# Side-chain changes in a minibinder for a cyanovirin-N domain protein

The target is a cyanovirin-N domain-containing protein from leotiomyceta.

Target sequence: MRSTTAAVASSPVQLLLLLHSPSKQLPHPTPSTMSFHLSGEDIRIEDNHILRARLRNVNGDLVDAEIDLDHCLGNADGMIQWDNRDFSQSCQNVHYAIEGGGAVPVLRCELRTEEGNWEARDVNLAERIENQDGRFVFT

Starting binder sequence: MKKEDRKFYREIEKAFREMYRKLEGEGILSPEQYITYYELMREFREEAEKKPPKELLEEFLKKFQ

Predicted structure:
């Protein structure tokens, strides 16, 4: 199944991915930060910085929710940075993607470096964004 | 993180991203490996806030001894 990958596993990145089997490397359960995409519908990013969805609240009802990612994320010389702000002022092509068969809610974009180059960047939004009672919360 | 270290860290992230996209294109990643990739990127990003990327890379290489 992975014969080709094993043949090129001389790079540290490829070796790291092969050694991090999810069943072996997964610590006892991560916080439920992955759950907003599992308890929400119609998830999208609008205007390059507004995360919108319908989120399930404690009563089981879907309610409209939004959070301004420019209050949560910044661009540090072409790198995504939590606990910073205004990332969208120096970005392009911001969008939401669900990956891994629904397992990972990803922001994809291109960020400008201080040198004026554009770098493709991805971040798992569930790292720091949660659904708390039908509202997005930056934790 | 120092400004000169950011360039080195960007190259590391680029290498991870390129390999991930290659494996994704080959259709051989399991759902768990997708999660693992993003967890790994989170860990490297968090450790890069605490230590220079060269030190981080050295610690990584020790893990494969």
């Amino acid at each position: 199944m992975r014969s080709t990958t094993a043949a090129v596993a001389s790079s540290p990145v490829q070796l790291l991915l092969l050694l991090h089997s999810p069943s072996k490397q997964l610590p006892h359960p991560t916080p439920s930060t992955m759950s907003f995409h599992l308890s929400g519908e119609d998830i999208r990013i609008e205007d390059n910085h507004i995360l919108r969805a319908r989120l399930r609240n404690v009563n089981g009802d879907l309610v409209d929710a939004e959070i301004d990612l420019d209050h949560c994320l910044g661009n540090a010389d072409g790198m995504i940075q939590w606990d910073n702000r205004d990332f969208s002022q120096s970005c392009q092509n911001v969008h939401y993607a669900i990956e891994g068969g629904g397992a990972v809610p990803v922001l994809r974009c291109e960020l400008r470096t201080e040198e004026g180059n554009w770098e493709a960047r991805d971040v798992n939004l569930a790292e720091r964004i949660e659904n708390q009672d039908g509202r997005f919360v930056f934790t | 993180m120092k400004k000169e270290d950011r360039k080195f860290y960007r190259e590391i992230e680029k290498a991870f991203r390129e390999m991930y996209r290659k494996l994704e294109g080959e259709g051989i990643l399991s759902p768990e490996q997708y999660i693992t990739y993003y967890e790994l990127m989170r860990e490297f990003r968090e450790e890069a806030e605490k230590k220079p990327p060269k030190e981080l890379l050295e610690e990584f290489l020790k893990k494969f001894q």

All structures and effects described here come from computer prediction, and none has been measured.

Mutant 1. Arg42Gln changes a residue in the binder's second helix that packs against the target's Glu127. The mutant is predicted to bind worse than the parent, which for now is the starting design. Gln42 still lies against Glu127, so the contact survives, but the positive charge beside this acidic residue is gone. Weaker electrostatic attraction may explain the loss, and the change is dropped.

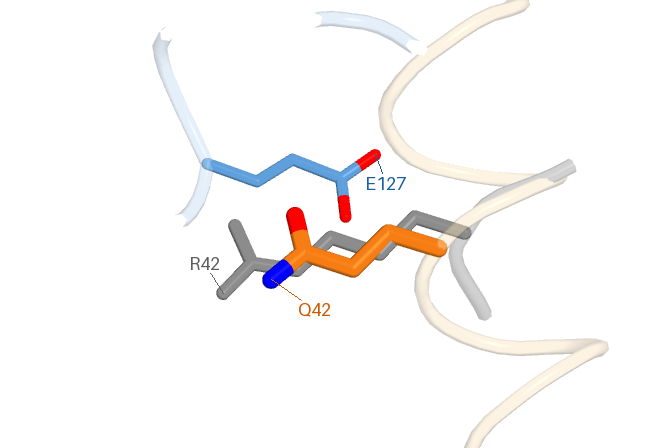
Arg42Gln beside the target's Glu127, with the old side chain in gray, the new one in orange and target residues in blue. Only one of the repeated predictions is pictured each time, with dashes for its possible hydrogen bonds; only those that persist from model to model count as bonds in the text.

Mutant 2. Arg45Tyr sits one turn along the same helix, where the arginine forms a salt bridge with the target's Glu127. This mutant ranks far worse, and the model can no longer place the binder with confidence. Tyrosine is large and can donate a hydrogen bond, but it has no positive charge, which is probably what the site needs.

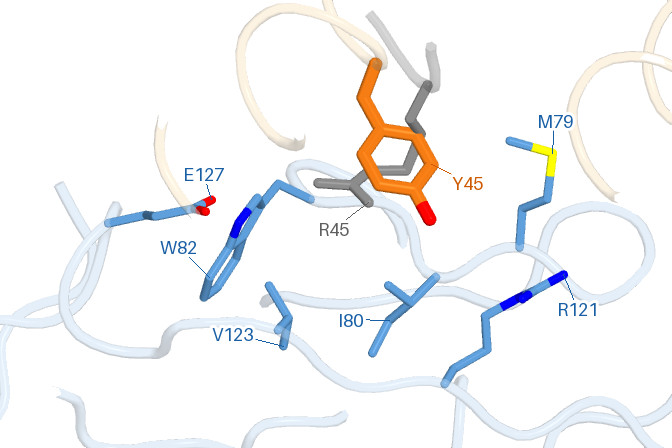
Arg45Tyr with target residues including Met79, Trp82, Arg121 and Glu127.

Mutant 3. Arg45Val replaces the same salt-bridging arginine with a small, branched side chain. By the model, the mutant is much less likely to bind, and again no reliable complex emerges. Since a large and a small neutral replacement both fare badly, the lost charge pair with the target's Glu127 is the simplest explanation. Arg45 stays.

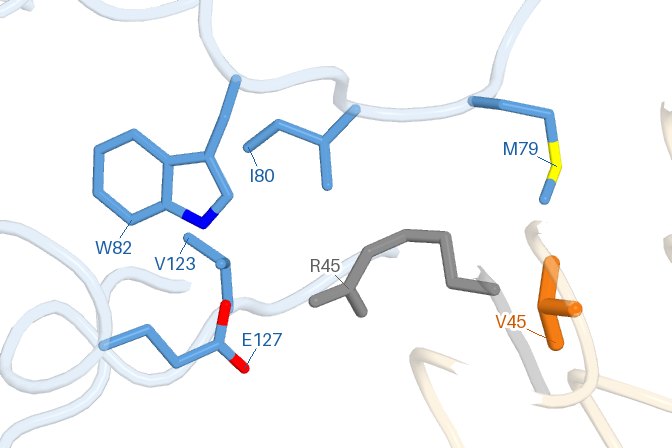
Arg45Val with the target's Met79, Ile80, Trp82, Val123 and Glu127.

Mutant 4. Leu40Met alters a position in the binder's second helix that has no consistent contact with the target. Predicted binding is about the same. Methionine finds no lasting partner either, and trading one hydrophobic side chain for another of similar size seems to disturb little. The parent keeps its leucine.

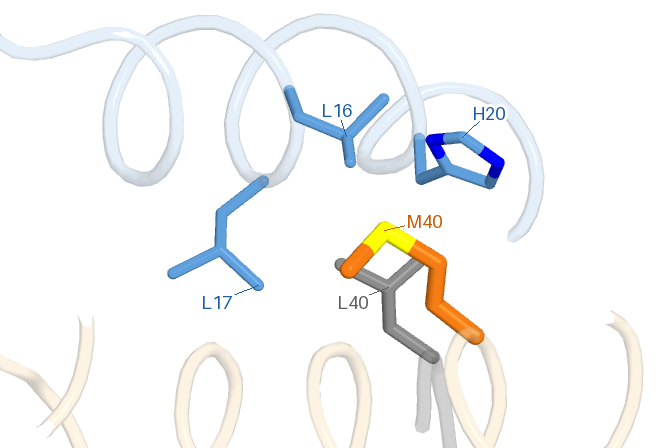
Arg-free position 40 is shown as Leu40Met near the target's Leu16, Leu17 and His20.

Mutant 5. Arg10Met changes a well-connected residue in the binder's first helix. The arginine forms a salt bridge with the target's Asp77, hydrogen bonds to its backbone and packs against Gly78, Met79 and Thr113, while sitting near the like-charged Arg121. The mutant ranks level with the parent. Met10 packs against the target's Met79 and Arg121, the binder shifts, and its Arg6 and Arg17 lose their salt bridges to the target's Glu114 and Asp122. New packing and less repulsion at position 10 may offset those losses. The change is not kept.

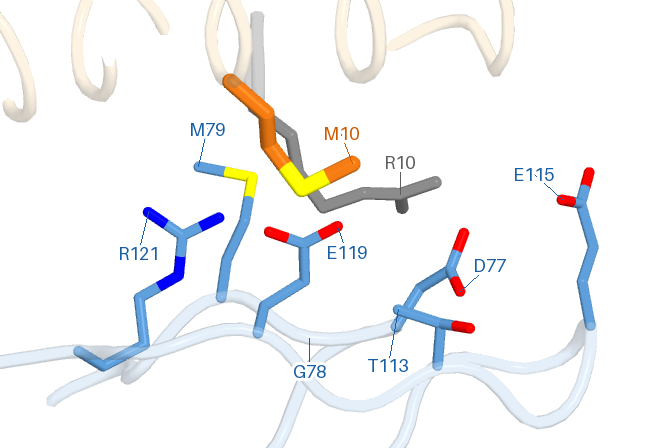
Arg10Met with target residues including Asp77, Gly78, Met79, Thr113 and Arg121.

Mutant 6. Tyr38Glu replaces a second-helix residue that hydrogen bonds to the target's Glu99 and packs against it, Val104, Val106 and Asn124. The change is expected to reduce affinity sharply, and the binder's placement becomes uncertain. Glutamate probably cannot cover the valines as the ring does, and it would bring a negative charge close to Glu99. Tyr38 stays.

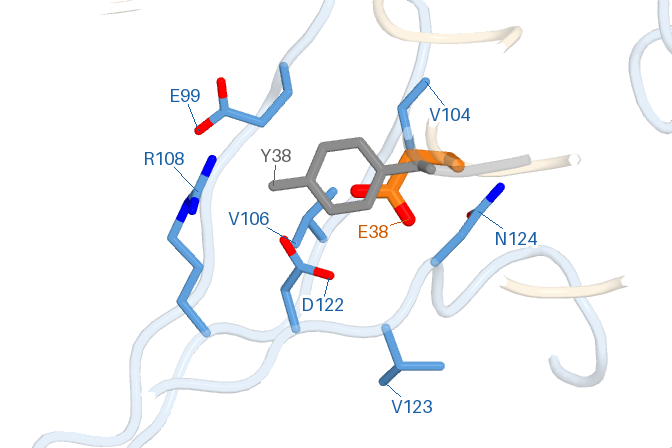
Tyr38Glu with target residues including Glu99, Val104, Val106 and Asn124.

Mutant 7. Leu61Met lies in the binder's third helix, where the leucine has no regular contact with the target. The computed effect is neutral. Met61 also stays clear of the interface, so this conservative swap appears to offer nothing new, and it is set aside.

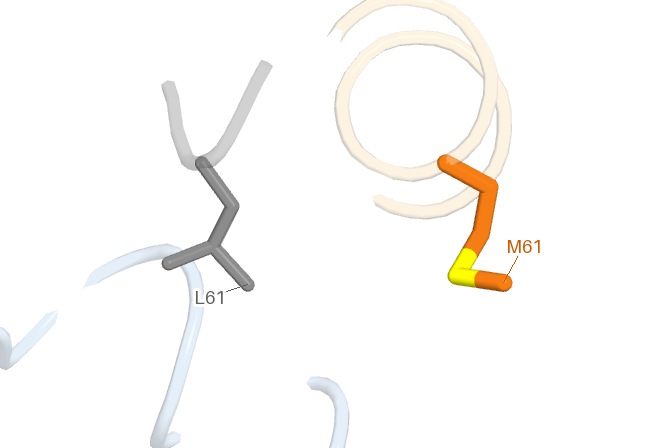
Leu61Met, with the old binder laid onto the new pose and no target residue close enough to draw.

Mutant 8. Pro31Thr changes a residue near the start of the binder's second helix that only grazes the target's Gly100. The mutant is about as likely to bind as the parent, by the model. Thr31 hydrogen bonds to the Gly100 backbone, while the binder's Glu49 loses its hydrogen bond to the target's Gln81. A bond at an exposed edge competes with water, which may be why it earns so little. Proline remains.

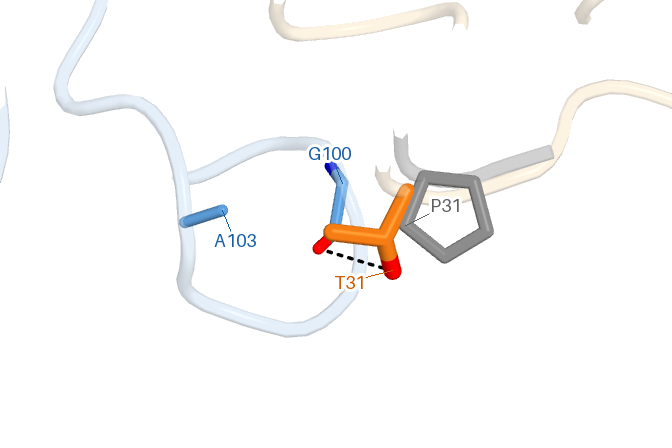
Pro31Thr beside the target's Gly100 and Ala103.

Mutant 9. Lys3Arg, in the binder's first helix, replaces a lysine that forms a salt bridge with the target's Glu114. The ranking hardly moves. Arg3 makes the same bridge, suggesting that either positive side chain can serve here, and the parent is unchanged.

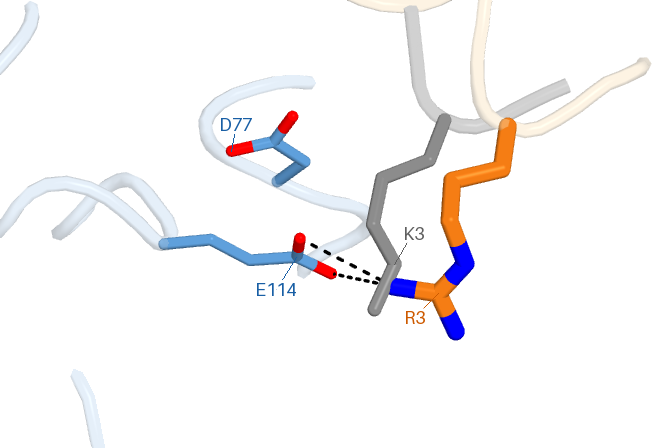
Lys3Arg with the target's Asp77 and Glu114.

Mutant 10. Phe60Leu shrinks a side chain in the binder's third helix that makes no persistent target contact. The mutant is predicted to bind about as well as the parent. Leu60 packs against the target's Leu16, and the binder's Leu40 now meets the target's Leu17. Leucines suit this greasy helix, but the added contacts bring no clear gain, and the change is left behind.

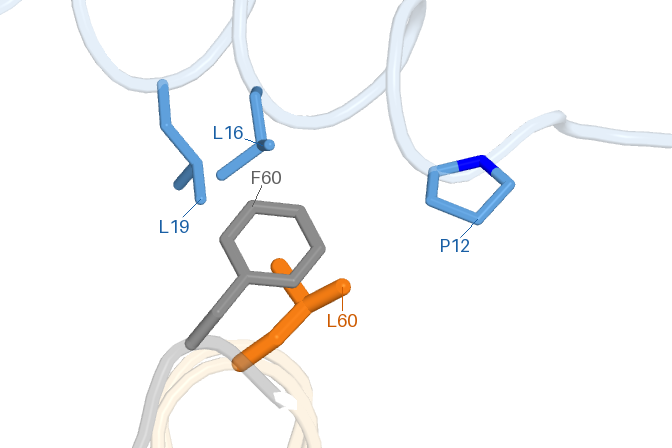
Phe60Leu with the target's Pro12, Leu16 and Leu19.

Mutant 11. Met19Gln puts a polar side chain in the binder's first helix, at a position with no stable target contact. The change is computed to be favorable. Gln19 packs against the target's Leu15 as the binder shifts; elsewhere, the binder's Arg10 adds packing on the target's Asp77, and its Glu49 loses the bond to Gln81. Glutamine may help settle the target's N-terminal helical region against the binder, though the contacts do not clearly explain the gain. This mutant becomes the parent.

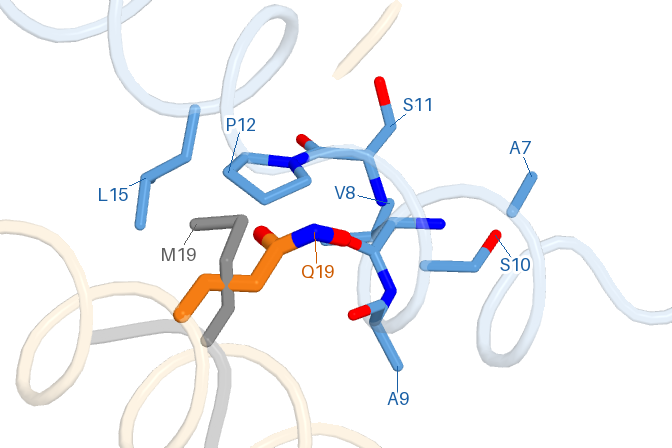
Met19Gln with target residues including Val8, Ala9, Pro12 and Leu15.

Mutant 12. Leu61Lys introduces a charge into the binder's third helix, where the leucine still has no regular partner on the target. The mutant ranks worse than the new parent. Lys61 makes no lasting contact either, but the pose moves and the binder's Arg42 loses a salt bridge it had been making with the target's Glu127. The effect therefore seems indirect, and the change is dropped.

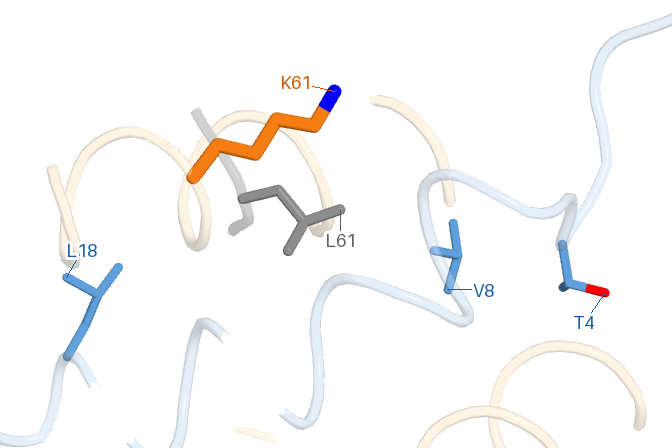
Leu61Lys with the target's Thr4, Val8 and Leu18.

Mutant 13. Lys22Ile replaces a first-helix lysine that does not consistently touch the target. This change is expected to reduce affinity. Ile22 gains no steady partner, and the binder slides against the target's hydrophobic helix. The binder's Leu23 trades the target's Leu16 for Leu17, its Phe64 leaves Leu18, and its Phe16 and Gln19 pick up Val13 and Gln14. The new arrangement may fit less well, although the contacts give no clear cause. Lys22 stays.

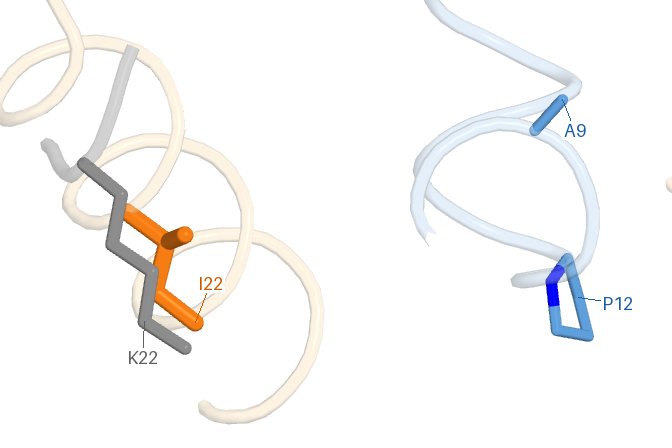
Lys22Ile near the target's Ala9 and Pro12.

Mutant 14. Tyr20Phe removes the hydroxyl from a first-helix residue that hydrogen bonds to the target's Glu99. The mutant is predicted to bind better. Phe20 only brushes the target's Leu15, Leu19 and Glu99. Elsewhere, the binder's Arg21 gains a salt bridge with the target's Asp122, its Arg17 packs against that aspartate, and its Arg10 makes a backbone hydrogen bond with Arg121, while its Met1 and Arg6 come off Met79. A nonpolar ring may suit the neighboring leucines and let the helix seat better. The new parent carries Met19Gln/Tyr20Phe.

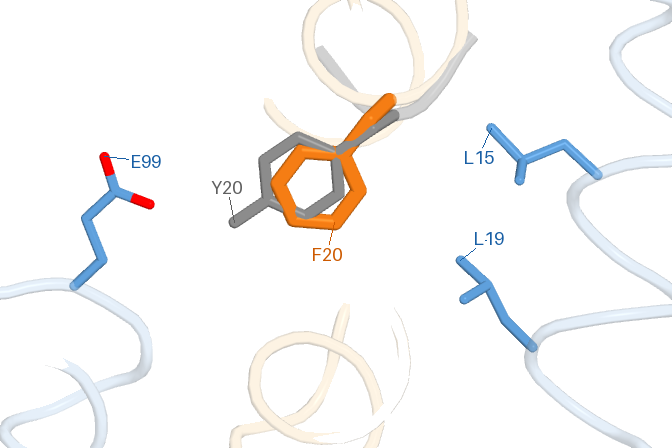
Tyr20Phe with the target's Leu15, Leu19 and Glu99.

Mutant 15. Arg42Gln is tried on this parent, where the arginine packs against the target's Glu127. The computed effect is neutral. Gln42 keeps that contact, and the binder's Gln33 gains packing against the target's His20. Compared with mutant 1, this suggests that the value of the charge at position 42 depends on the rest of the design. The parent is unchanged.

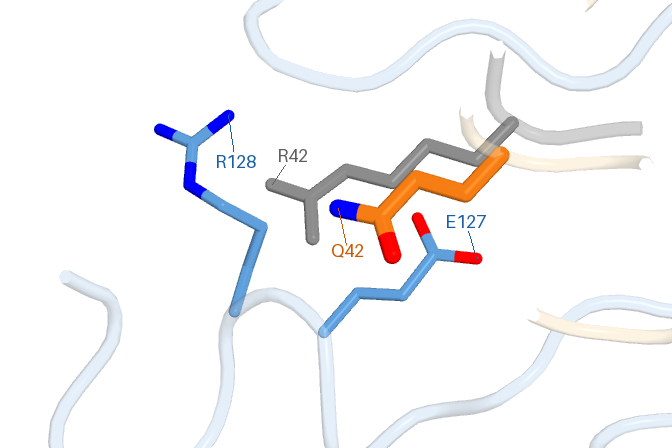
Arg42Gln beside the target's Glu127 and Arg128.

Mutant 16. Leu61Lys also returns, again replacing a third-helix leucine with no steady target contact. This time the mutant ranks about the same as the parent. The pose shifts and Lys61 remains without a partner, but no salt bridge is lost. That fits an indirect penalty in mutant 12, one that varies with the background. The change is not adopted.

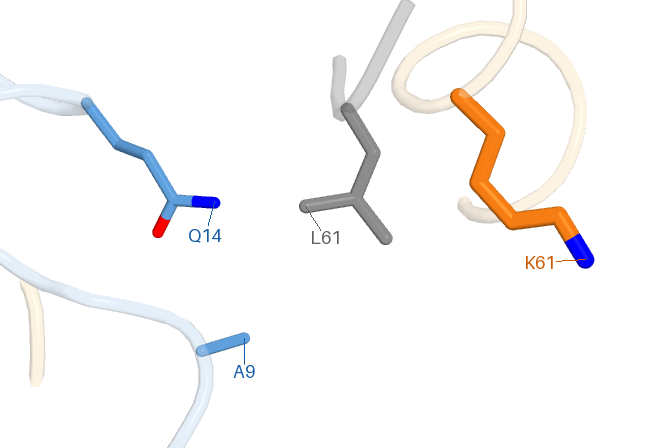
Leu61Lys with the target's Ala9 and Gln14.

Mutant 17. Pro31Asp replaces the binder's proline, which now packs against the target's Gly100. Predicted binding is essentially unchanged. Asp31 keeps that packing and hydrogen bonds to the backbone of the target's Gly101 as the pose shifts. As with threonine, an extra hydrogen bond to this edge seems to be worth little, and Pro31 stays.

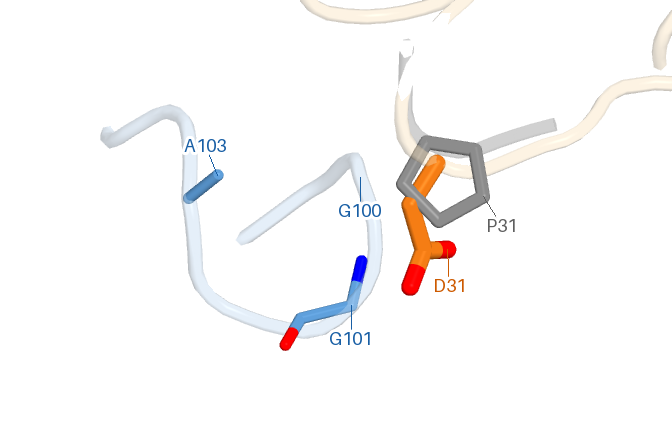
Pro31Asp with the target's Gly100, Gly101 and Ala103.

Mutant 18. Arg42Gln/Ala48Met makes two changes in the binder's second helix, where Arg42 packs against the target's Glu127 and Ala48 has no sustained contact. The pair is expected to enhance affinity. Gln42 stays against Glu127, and Met48 reaches the target's Met79. The binder's Met1 and Arg6 also return to Met79, and its Ala15 meets the target's Val8. Arg42Gln alone was neutral on this same parent, so the gain probably comes from Ala48Met, whether by itself or in combination. A long, flexible, nonpolar side chain can plausibly cover surface that alanine cannot reach. Both changes are carried forward.

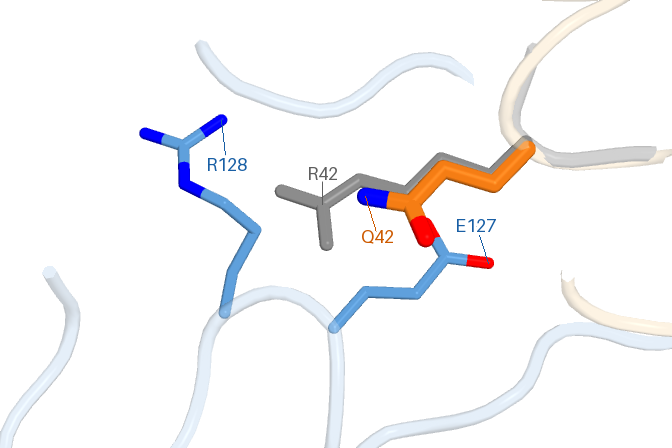
The Arg42Gln change of the double mutant, beside the target's Glu127 and Arg128.

Mutant 19. Tyr38Phe removes the hydroxyl from the binder tyrosine that hydrogen bonds to the target's Glu99 and packs against it, Val104, Val106, Asp122 and Asn124. The change is computed to be unfavorable. Phe38 keeps most of the packing and adds the target's Val123, but it loses Glu99, and the binder's Arg21 loses its salt bridges to Glu99 and Asp122. Together with the much larger drop for glutamate, this suggests that the ring provides a foundation and the hydroxyl helps organize the polar contacts around it. Tyr38 stays.

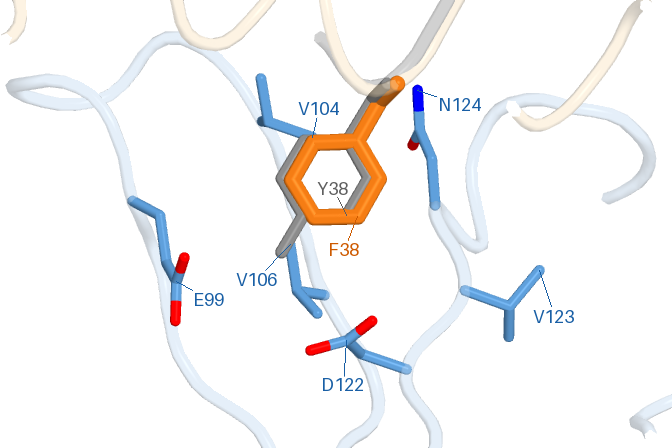
Tyr38Phe with the target's Glu99, Val104, Val106, Asp122, Val123 and Asn124.

The best design is mutant 18, which carries Met19Gln/Tyr20Phe/Arg42Gln/Ala48Met. It ranks far better than the starting design, and its interface is predicted with confidence.

Final binder sequence: MKKEDRKFYREIEKAFREQFRKLEGEGILSPEQYITYYELMQEFREEMEKKPPKELLEEFLKKFQ

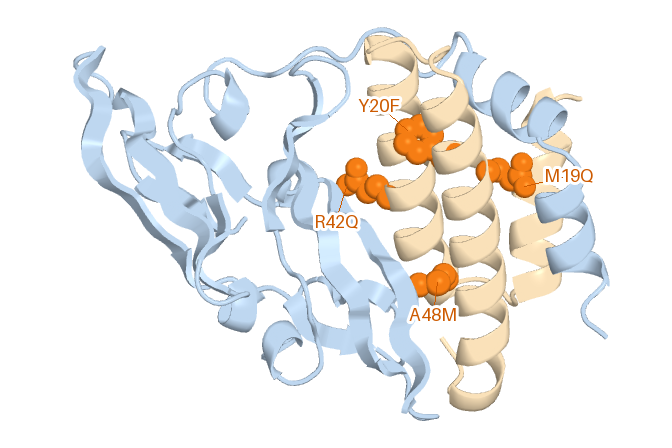
The final complex, with the target in pale blue, the binder in pale orange and the side chains that differ from the start as orange spheres.

For this target, the predictions favor two anchors on the binder's second helix: arginine at position 45, paired with the target's Glu127, and tyrosine at position 38, with its ring on the target's Val104 and Val106 and its hydroxyl on Glu99. They also favor methionine at position 48 against the target's Met79, modelled alongside Gln42. On the first helix, they prefer glutamine at 19 and phenylalanine at 20, both facing the target's N-terminal helical region. In the final model, Gln19 hydrogen bonds to the backbone of the target's Ala9, and Phe20 packs against its Leu19.

Around these positions, the binder's Arg6, Arg10, Arg17 and Arg21 meet acidic target residues, while its Phe16, Leu23, Leu40 and Phe64 pack against the target's leucine-rich stretch. Most of these were never varied, and Arg10 could give way to methionine at no predicted cost. Positions 3, 31, 40 and 60 tolerate the replacements tried, and the charge at 42 appears dispensable once Gln19 and Phe20 are present.

The predictions argue most strongly against removing the charge at 45 or putting an acid at 38. They also discourage losing the Tyr38 hydroxyl, placing isoleucine at 22 and, in one background, placing lysine at 61, so even positions without steady target contact call for care.